# Fitting a minibinder to a Maf-like protein

The surface this minibinder covers on a Maf-like protein from flowering plants (Mesangiospermae) has two main parts. Near the target's N-terminus, a serine-rich loop runs into a helix carrying several positive charges. A second patch, from much later in the chain, mixes charged and hydrophobic side chains.

Target sequence: MESNHPHFKLILGSSSIARRKILTDMGYQFTLMSADIDEKSIRKEKPEELVLALAEAKADAIVSKLQISECEDEEQPRVLIASDTAEAIMQRIPDGENIEEDKSTLLITCDQVVVYEDAVREKPSSVEEAREYIRGYSKGHTATVSSVAVTNLKTGVRKGGVDRVEIYFNEIPEETIEKLIEEGMVLKVAGALLIEHPLILPCVKEVVGTTDSVMGLPKELTEKLIKEVLAST

Starting binder, 81 residues: MDLKKLTEEEAIEIVAEYLEKNGYEEYLEILLDEEDYSFEAGEDEEDDLYYFYKETLDGYVLFFYISEDGNSAVFRIKKEQ

Here is the predicted structure of the unmutated complex.
């Protein structure tokens, strides 16, 4: 199986344990890096455009963080005295030391939203909103819309994509909704959506898509984008 | 309680108490199984949640997210193929 490529290094730009486990399951070795962005400043009318813009913003923030770190590590000399000195230093670095630096380093960034009736659903702001959200899923449907962006840090090439999964439900009894609210975690997740919860899972009628996409990292899309980024020199 | 510094034993106790309190006792044997497992706990900063992850040798995967107040959790228990 060719799932572990020695020809590139990989950075996952997410602190999500679910995304980390998915990427590990795909056979990759990688390091983790995240950077804060102001997600509220990014607004798009379409959820697909929103999640892609957010994944790209995360990538931009991480790239900036890496560039600052490299500058500090290489330590600009305080002496801007002579270009001859800088040239002499560069001539002392053997070309052989750059062989491992010829590998591409790929950065994966992601975002995901819950969508109901074409509207993004964030974490509910109240018990009443959580109840309303879950009632809407009963005998209905909702979606996850996920983005992946892959950036080649050596070349600057970036490819992105979006994956949408539809989730259909049978009746979710009112007593189930009240139990979920009493437990409290539905207040802490986007759209109050916990499809793998023991009380919700029996109410799921159909998932049109993949579980990895619902969990935050669409495997097929990620593999496709990695290949596209590596083929684009 | 400072969930950022939970030990394995503290995380297991929190999850066990949650399972008992909410009537999920059937999962306690899986949670408390000490044979050949992988364990991890930490912070999921993107979701502002703390997590507990356990994978057993016989293929159960337990994901738990723990709220900052320590009183709420959601879990997934799956038998991997």
């Amino acid at each position: 199986m060719e799932s572990n490529h020695p020809h590139f290094k990989l950075i996952l730009g997410s602190s999500s344990i679910a995304r980390r486990k998915i990427l590990t399951d795909m056979g990759y070795q990688f390091t983790l890096m995240s950077a804060d962005i102001d997600e509220k400043s990014i607004r798009k009318e379409k959820p697909e455009e929103l999640v892609l813009a957010l994944a790209e913003a995360k990538a931009d923030a991480i790239v900036s963080k890496l560039q600052i770190s490299e500058c500090e590590d290489e330590e600009q000399p305080r002496v801007l005295i002579a270009s001859d000195t800088a040239e002499a230093i560069m001539q002392r670095i053997p070309d052989g030391e750059n062989i491992e630096e010829d590998k591409s380093t790929l950065l994966i960034t992601c975002d995901q939203v819950v969508v109901y009736e074409d509207a993004v659903r964030e974490k509910p702001s109240s018990v009443e909103e959580a109840r309303e959200y879950i009632r809407g899923y009963s005998k209905g449907h909702t979606a996850t819309v996920s983005s992946v962006a892959v950036t080649n840090l050596k070349t600057g090439v970036r490819k992105g994509g979006v994956d949408r999964v539809e989730i259909y439900f049978n009746e979710i009894p009112e007593e189930t909704i009240e139990k979920l609210i009493e437990e409290g975690m539905v207040l802490k997740v986007a759209g109050a959506l916990l499809i793998e919860h023991p009380l919700i899972l029996p109410c799921v009628k159909e998932v049109v898509g993949t579980t990895d996409s619902v969990m935050g990292l669409p495997k097929e899309l990620t593999e496709k984008l990695i290949k596209e980024v590596l083929a684009s020199t | 309680m400072d969930l950022k510094k939970l030990t394995e034993e503290e995380a297991i106790e929190i999850v066990a108490e949650y399972l008992e309190k909410n009537g999920y006792e059937e999962y306690l044997e899986i949670l408390l199984d000490e044979e050949d497992y992988s364990f991890e706990a930490g912070e999921d900063e993107e979701d502002d949640l703390y997590y507990f992850y356990k994978e057993t040798l016989d293929g159960y995967v337990l994901f738990f997210y723990i709220s900052e107040d320590g009183n709420s959790a959601v879990f997934r228990i799956k038998k991997e193929q």

All structures and binding effects here are model predictions, not experimental findings. Each variant is built on the best design so far, the incumbent, and compared with it. Substitutions are always in the binder, and target residues are labelled as such.

## 1. Y53→D

The way I read the prediction, Y53→D is a large loss for binding. Y53, on the binder's second strand, rests against target K21, and the variant has no reliable docked position. Aspartate might seem a natural partner for lysine, but it is short and probably cannot replace a ring lying along the lysine's hydrocarbon stem.

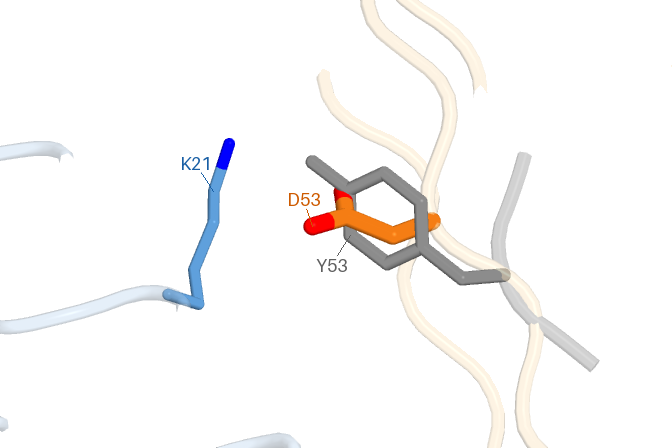
Y53→D beside target K21, with the old side chain gray, the new one orange and target residues blue. Only one of the repeated predictions is pictured each time, with dashes for its possible hydrogen bonds; the text follows the consensus of the predictions, so the two can differ.

## 2. N22→K/D44→H/S67→V/R76→I

Judged against the incumbent, N22→K/D44→H/S67→V/R76→I confers much weaker predicted binding. Beforehand, S67 sits against target K188, while N22 grazes target K179 and E183, D44 target S15 to I17, and R76 target E196. Afterwards the model cannot place the binder with confidence, so no single culprit emerges.

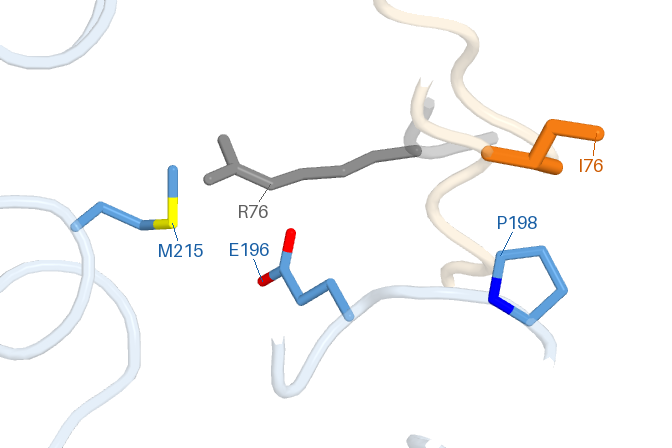
R76→I with target E196, P198 and M215, the variant overlaid on the earlier pose.

## 3. R76→H

In the R76→H variant, the modelled interaction with the target is strengthened. On the fourth strand, histidine only brushes target E196, as arginine did. Elsewhere, binder D44 gains a hydrogen bond to target S15, and binder F75 settles against target M215. The smaller side chain may let the binder seat better. H76 is carried forward.

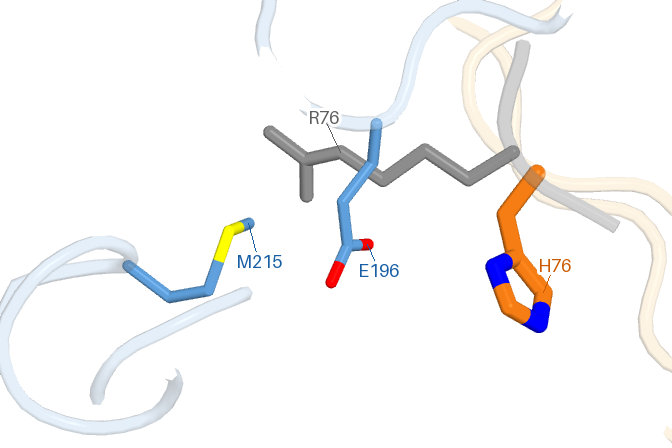
R76→H near target E196 and M215.

## 4. E40→D/Y51→E/F63→Y/F75→N

The model says E40→D/Y51→E/F63→Y/F75→N strengthens the interface. Loop residue D40 keeps the salt bridge to target R20, gives up the one to K21 and touches I17. On the second strand, E51 drops tyrosine's hydrogen bond to target R20 but lies against S16 and I17, bonding to the I17 backbone. A carboxylate plausibly suits this spot, since the start of a helix exposes backbone NH groups.

On the third strand, Y63 meets target A18 where phenylalanine met I17. N75 largely gives up phenylalanine's packing on target L194 and M215. All four substitutions are kept, with the credit shared.

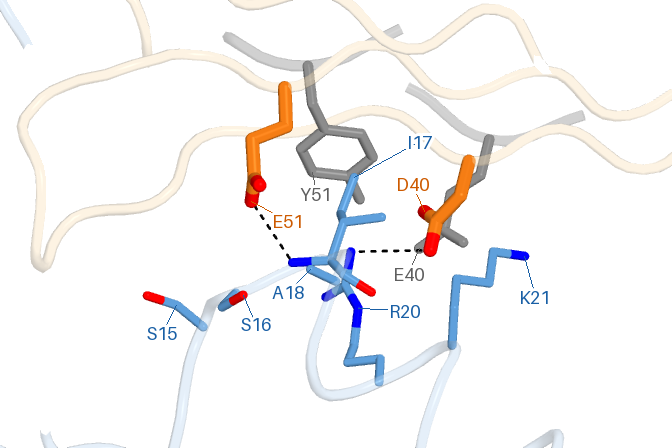
Y51→E and E40→D among target S15 to A18, R20 and K21.

## 5. E51→Y/Y63→F

According to the prediction, E51→Y/Y63→F makes the binder worse at holding the target. This double reversion restores Y51's hydrogen bond to target R20 and returns F63 to target I17, but sacrifices the bond to the I17 backbone and the A18 contact. E51 and Y63 stay, though either could account for the pair's advantage.

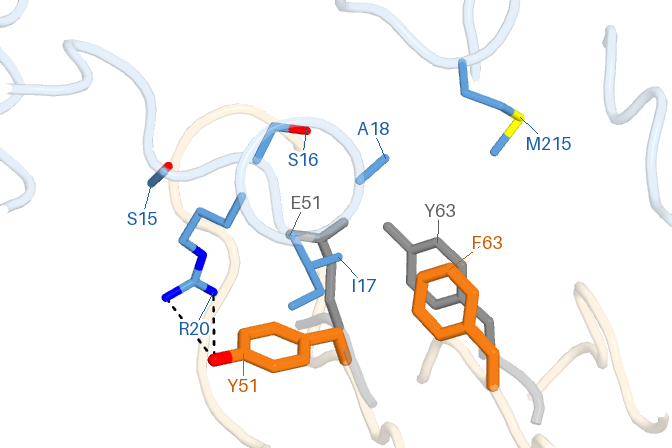
E51→Y and Y63→F around target S15 to A18, R20 and M215.

## 6. D48→Q/L49→F

As for D48→Q/L49→F, this binder is predicted to hold the target far more loosely. At the start of the second strand, D48 skims target K123, and L49 skims target M185, K188 and V189. The variant finds no dependable pose. Losing a charge near lysine or crowding in a ring could be responsible, but such light contacts do not settle it.

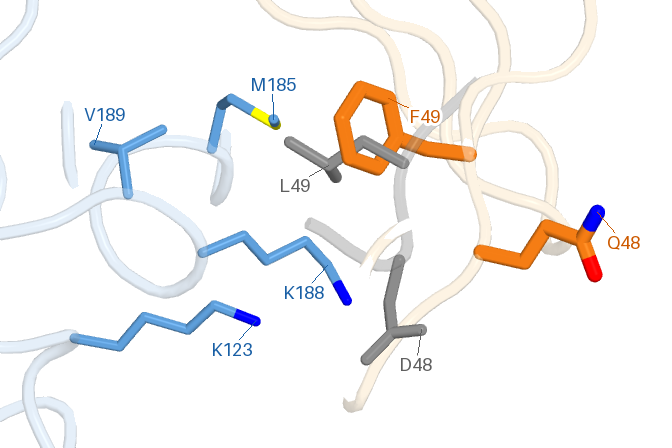
L49→F and D48→Q near target K123, M185, K188 and V189.

## 7. D44→L/E46→Y

As I read the model, D44→L/E46→Y is a heavy loss for binding. D44, on the first strand, hydrogen-bonds to target S15 and packs against S16, whereas leucine only grazes S16. Loop residue E46 hydrogen-bonds to target S14 and forms salt bridges with R19 and K58, whereas tyrosine ends up against target V189 and A190. This region of serines and positive charges seems to prefer acids.

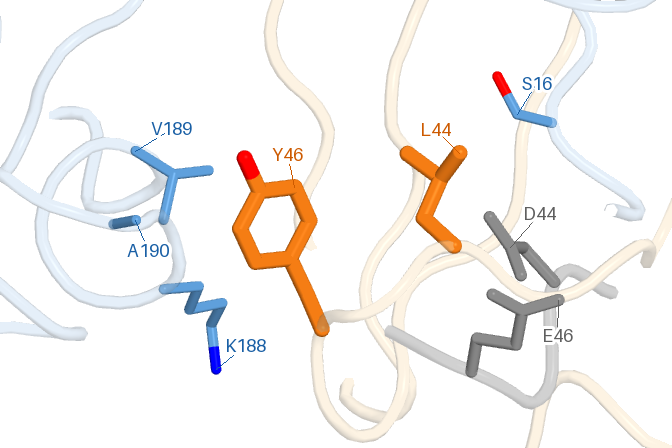
E46→Y and D44→L with target S16, K188, V189 and A190, the old binder overlaid on the new pose.

## 8. Y24→L/E45→K/L49→M/E51→Q

Set against the incumbent, Y24→L/E45→K/L49→M/E51→Q confers sharply diminished binding in the model. L24 loses tyrosine's contact with target P198. K45 no longer puts an acid beside target D36, but the backbone hydrogen bond to target S15 goes. M49 packs more fully on target M185 and K188, and Q51 keeps the bond to the target's I17 backbone. Several contacts look favorable, yet they evidently do not cover the losses.

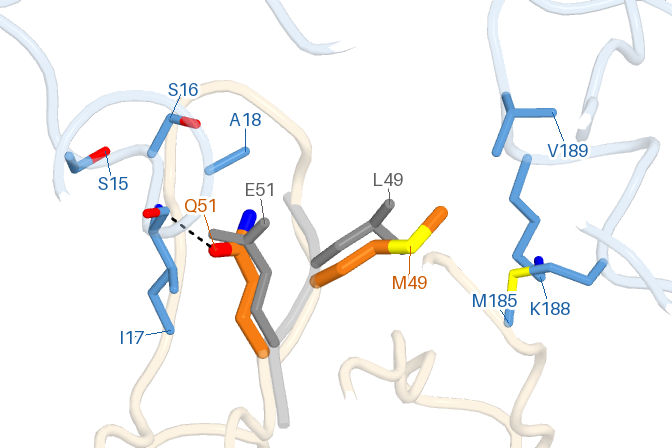
E51→Q and L49→M with target S15 to A18, M185, K188 and V189.

## 9. A41→S

In the A41→S variant, the predicted interaction is essentially preserved. Both small side chains make only glancing contact with target I17 from this loop, so the added hydroxyl apparently has little to do. The incumbent stands.

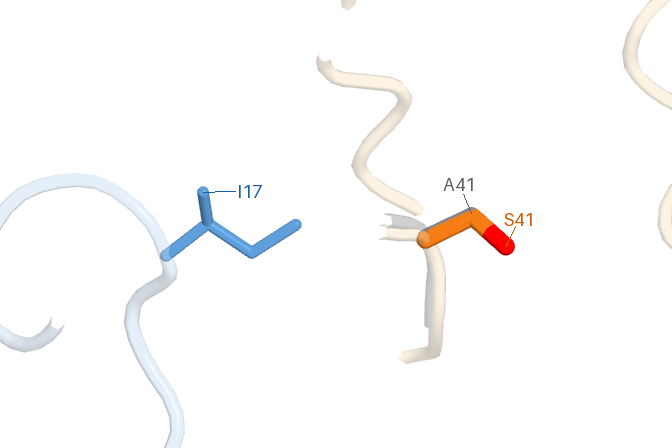
A41→S beside target I17.

## 10. Y24→L

The model says Y24→L greatly weakens the interface. In the loop after the first helix, tyrosine lies against target P198, while leucine makes no lasting contact. Binder D47 also loses its backbone bond to target K123, and binder Y63 leaves target A18. Aromatic rings stack well on proline, which may be what leucine cannot imitate. This substitution alone could explain the drop in variant 8.

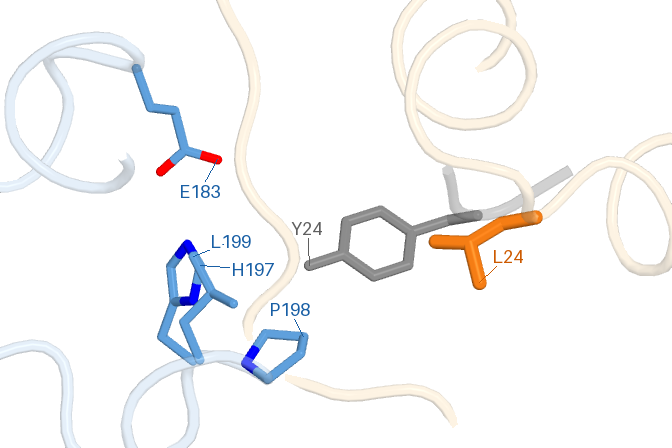
Y24→L near target E183, H197, P198 and L199.

## 11. Y27→F/D33→N

According to the prediction, Y27→F/D33→N makes the binder better at holding the target. In the second helix, F27 packs against target P198, where tyrosine had no consistent contact. Loop position 33 stays clear of the target either way. Binder E55 and V61 also engage target K21, through a salt bridge and packing respectively. A second ring on the proline is a plausible explanation, though untested alone. Both substitutions are kept.

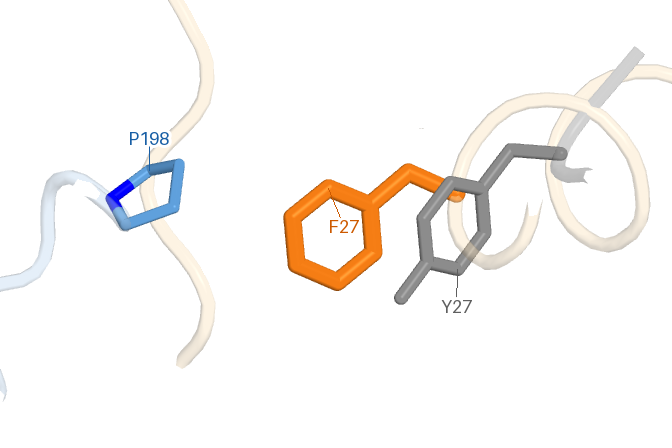
Y27→F beside target P198.

## 12. D44→H/E46→L

With D44→H/E46→L, the binder is expected to grip the target much more loosely. The substitutions remove the acid bonded to target S15 and the acid paired with target R19 and K58, and no convincing complex forms. As in variant 7, the two go together, so their separate worth is unknown.

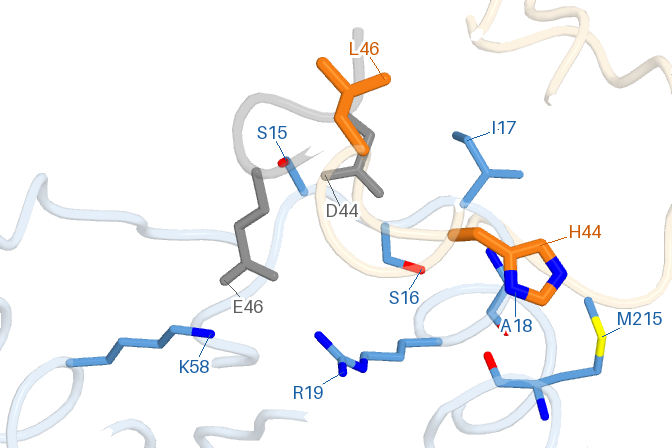
E46→L and D44→H with target S15 to R19 and K58, the variant overlaid on the earlier pose.

## 13. D36→N/F39→E/A41→S/E43→Y

My reading of the prediction is that D36→N/F39→E/A41→S/E43→Y is a gain for binding. Loop positions 36 and 39 have no stable target contact before or after. S41 still brushes target I17, and Y43 loses glutamate's faint touch on target S15. The benefit may be indirect, as nearby binder E46 gains hydrogen bonds to target S14 and S15. All four join the incumbent.

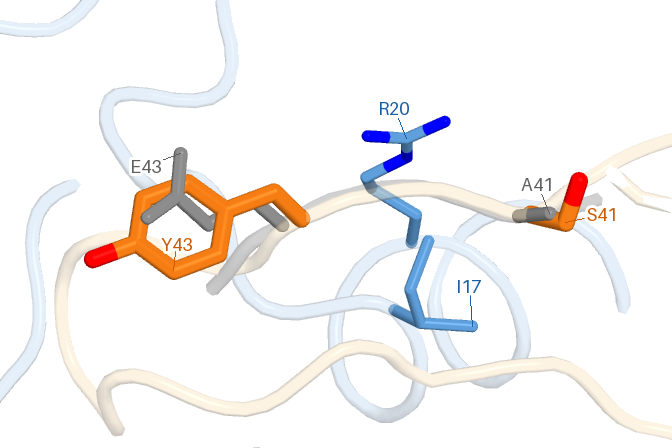
A41→S and E43→Y with target I17 and R20.

## 14. F27→D/E46→T/E55→Q/Q81→R

Compared with the incumbent, F27→D/E46→T/E55→Q/Q81→R confers far poorer predicted binding, with no trustworthy pose. It removes a ring from target P198, the E46 network with target S14, S15, R19 and K58, and the E55 salt bridge to target K21. Terminal Q81 had no regular contact. Any of those three losses could matter.

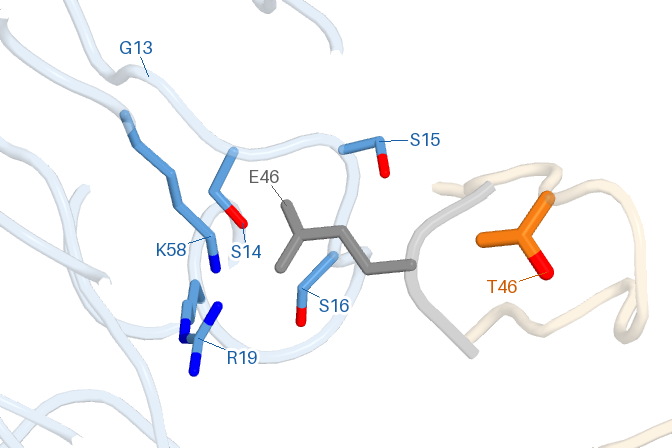
E46→T with target G13 to S16, R19 and K58, the variant overlaid on the earlier pose.

## 15. D44→R/E51→R/V61→T/K79→H

In the D44→R/E51→R/V61→T/K79→H variant, the computed interaction is severely weakened, and the binder's placement becomes uncertain. Arginines replace the acids at target S15 and I17, and polar threonine replaces the valine on target K21. Removing K79's positive charge from beside that lysine does not rescue the design. Repulsion between the arginines and the target's basic helix is a likely contributor.

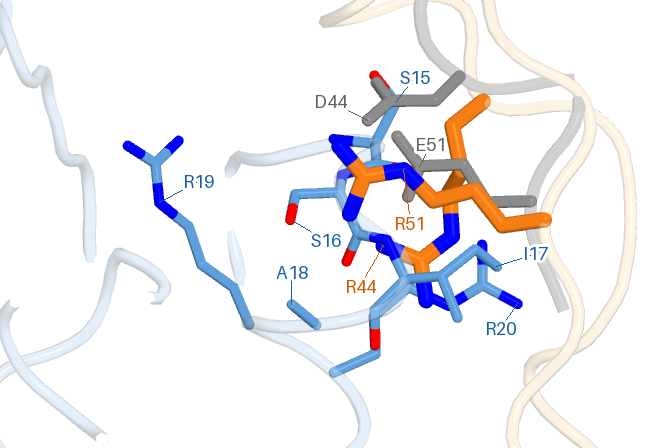
E51→R and D44→R with target S15 to R20, the variant overlaid on the earlier pose.

## What this target wants

The best design is variant 13, with a confidently modelled interface and much better predicted binding than the start. It carries Y27→F/D33→N/D36→N/F39→E/E40→D/A41→S/E43→Y/Y51→E/F63→Y/F75→N/R76→H.

Final binder: MDLKKLTEEEAIEIVAEYLEKNGYEEFLEILLNEENYSEDSGYDEEDDLYEFYKETLDGYVLYFYISEDGNSAVNHIKKEQ

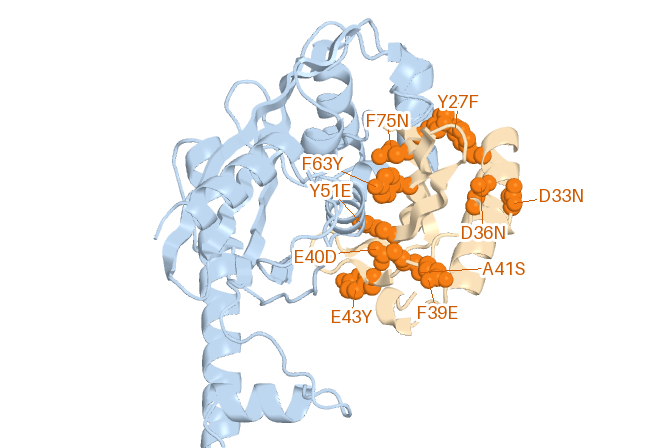
The final complex, with the target pale blue, the binder pale orange and side chains that differ from the start as orange spheres.

Around the target's serine loop and basic helix, the predictions favor acids at binder positions 40, 44, 46 and 51. E46 is especially well connected, and every variant replacing it or D44 fares much worse, though always alongside other changes. Y53 and Y63 supply rings against the helix.

On the second patch, they favor aromatic Y24 and F27 against target P198, and histidine over arginine at binder position 76, near target E196. Binder Y18 and Y24 hydrogen-bond to target E183, while binder L49, Y65 and S67 cover target M185.

The clearest things to avoid, each tested alone, are aspartate at 53 and leucine at 24. Grouped substitutions also argue against hydrophobic or positive replacements for the acids facing the serine loop.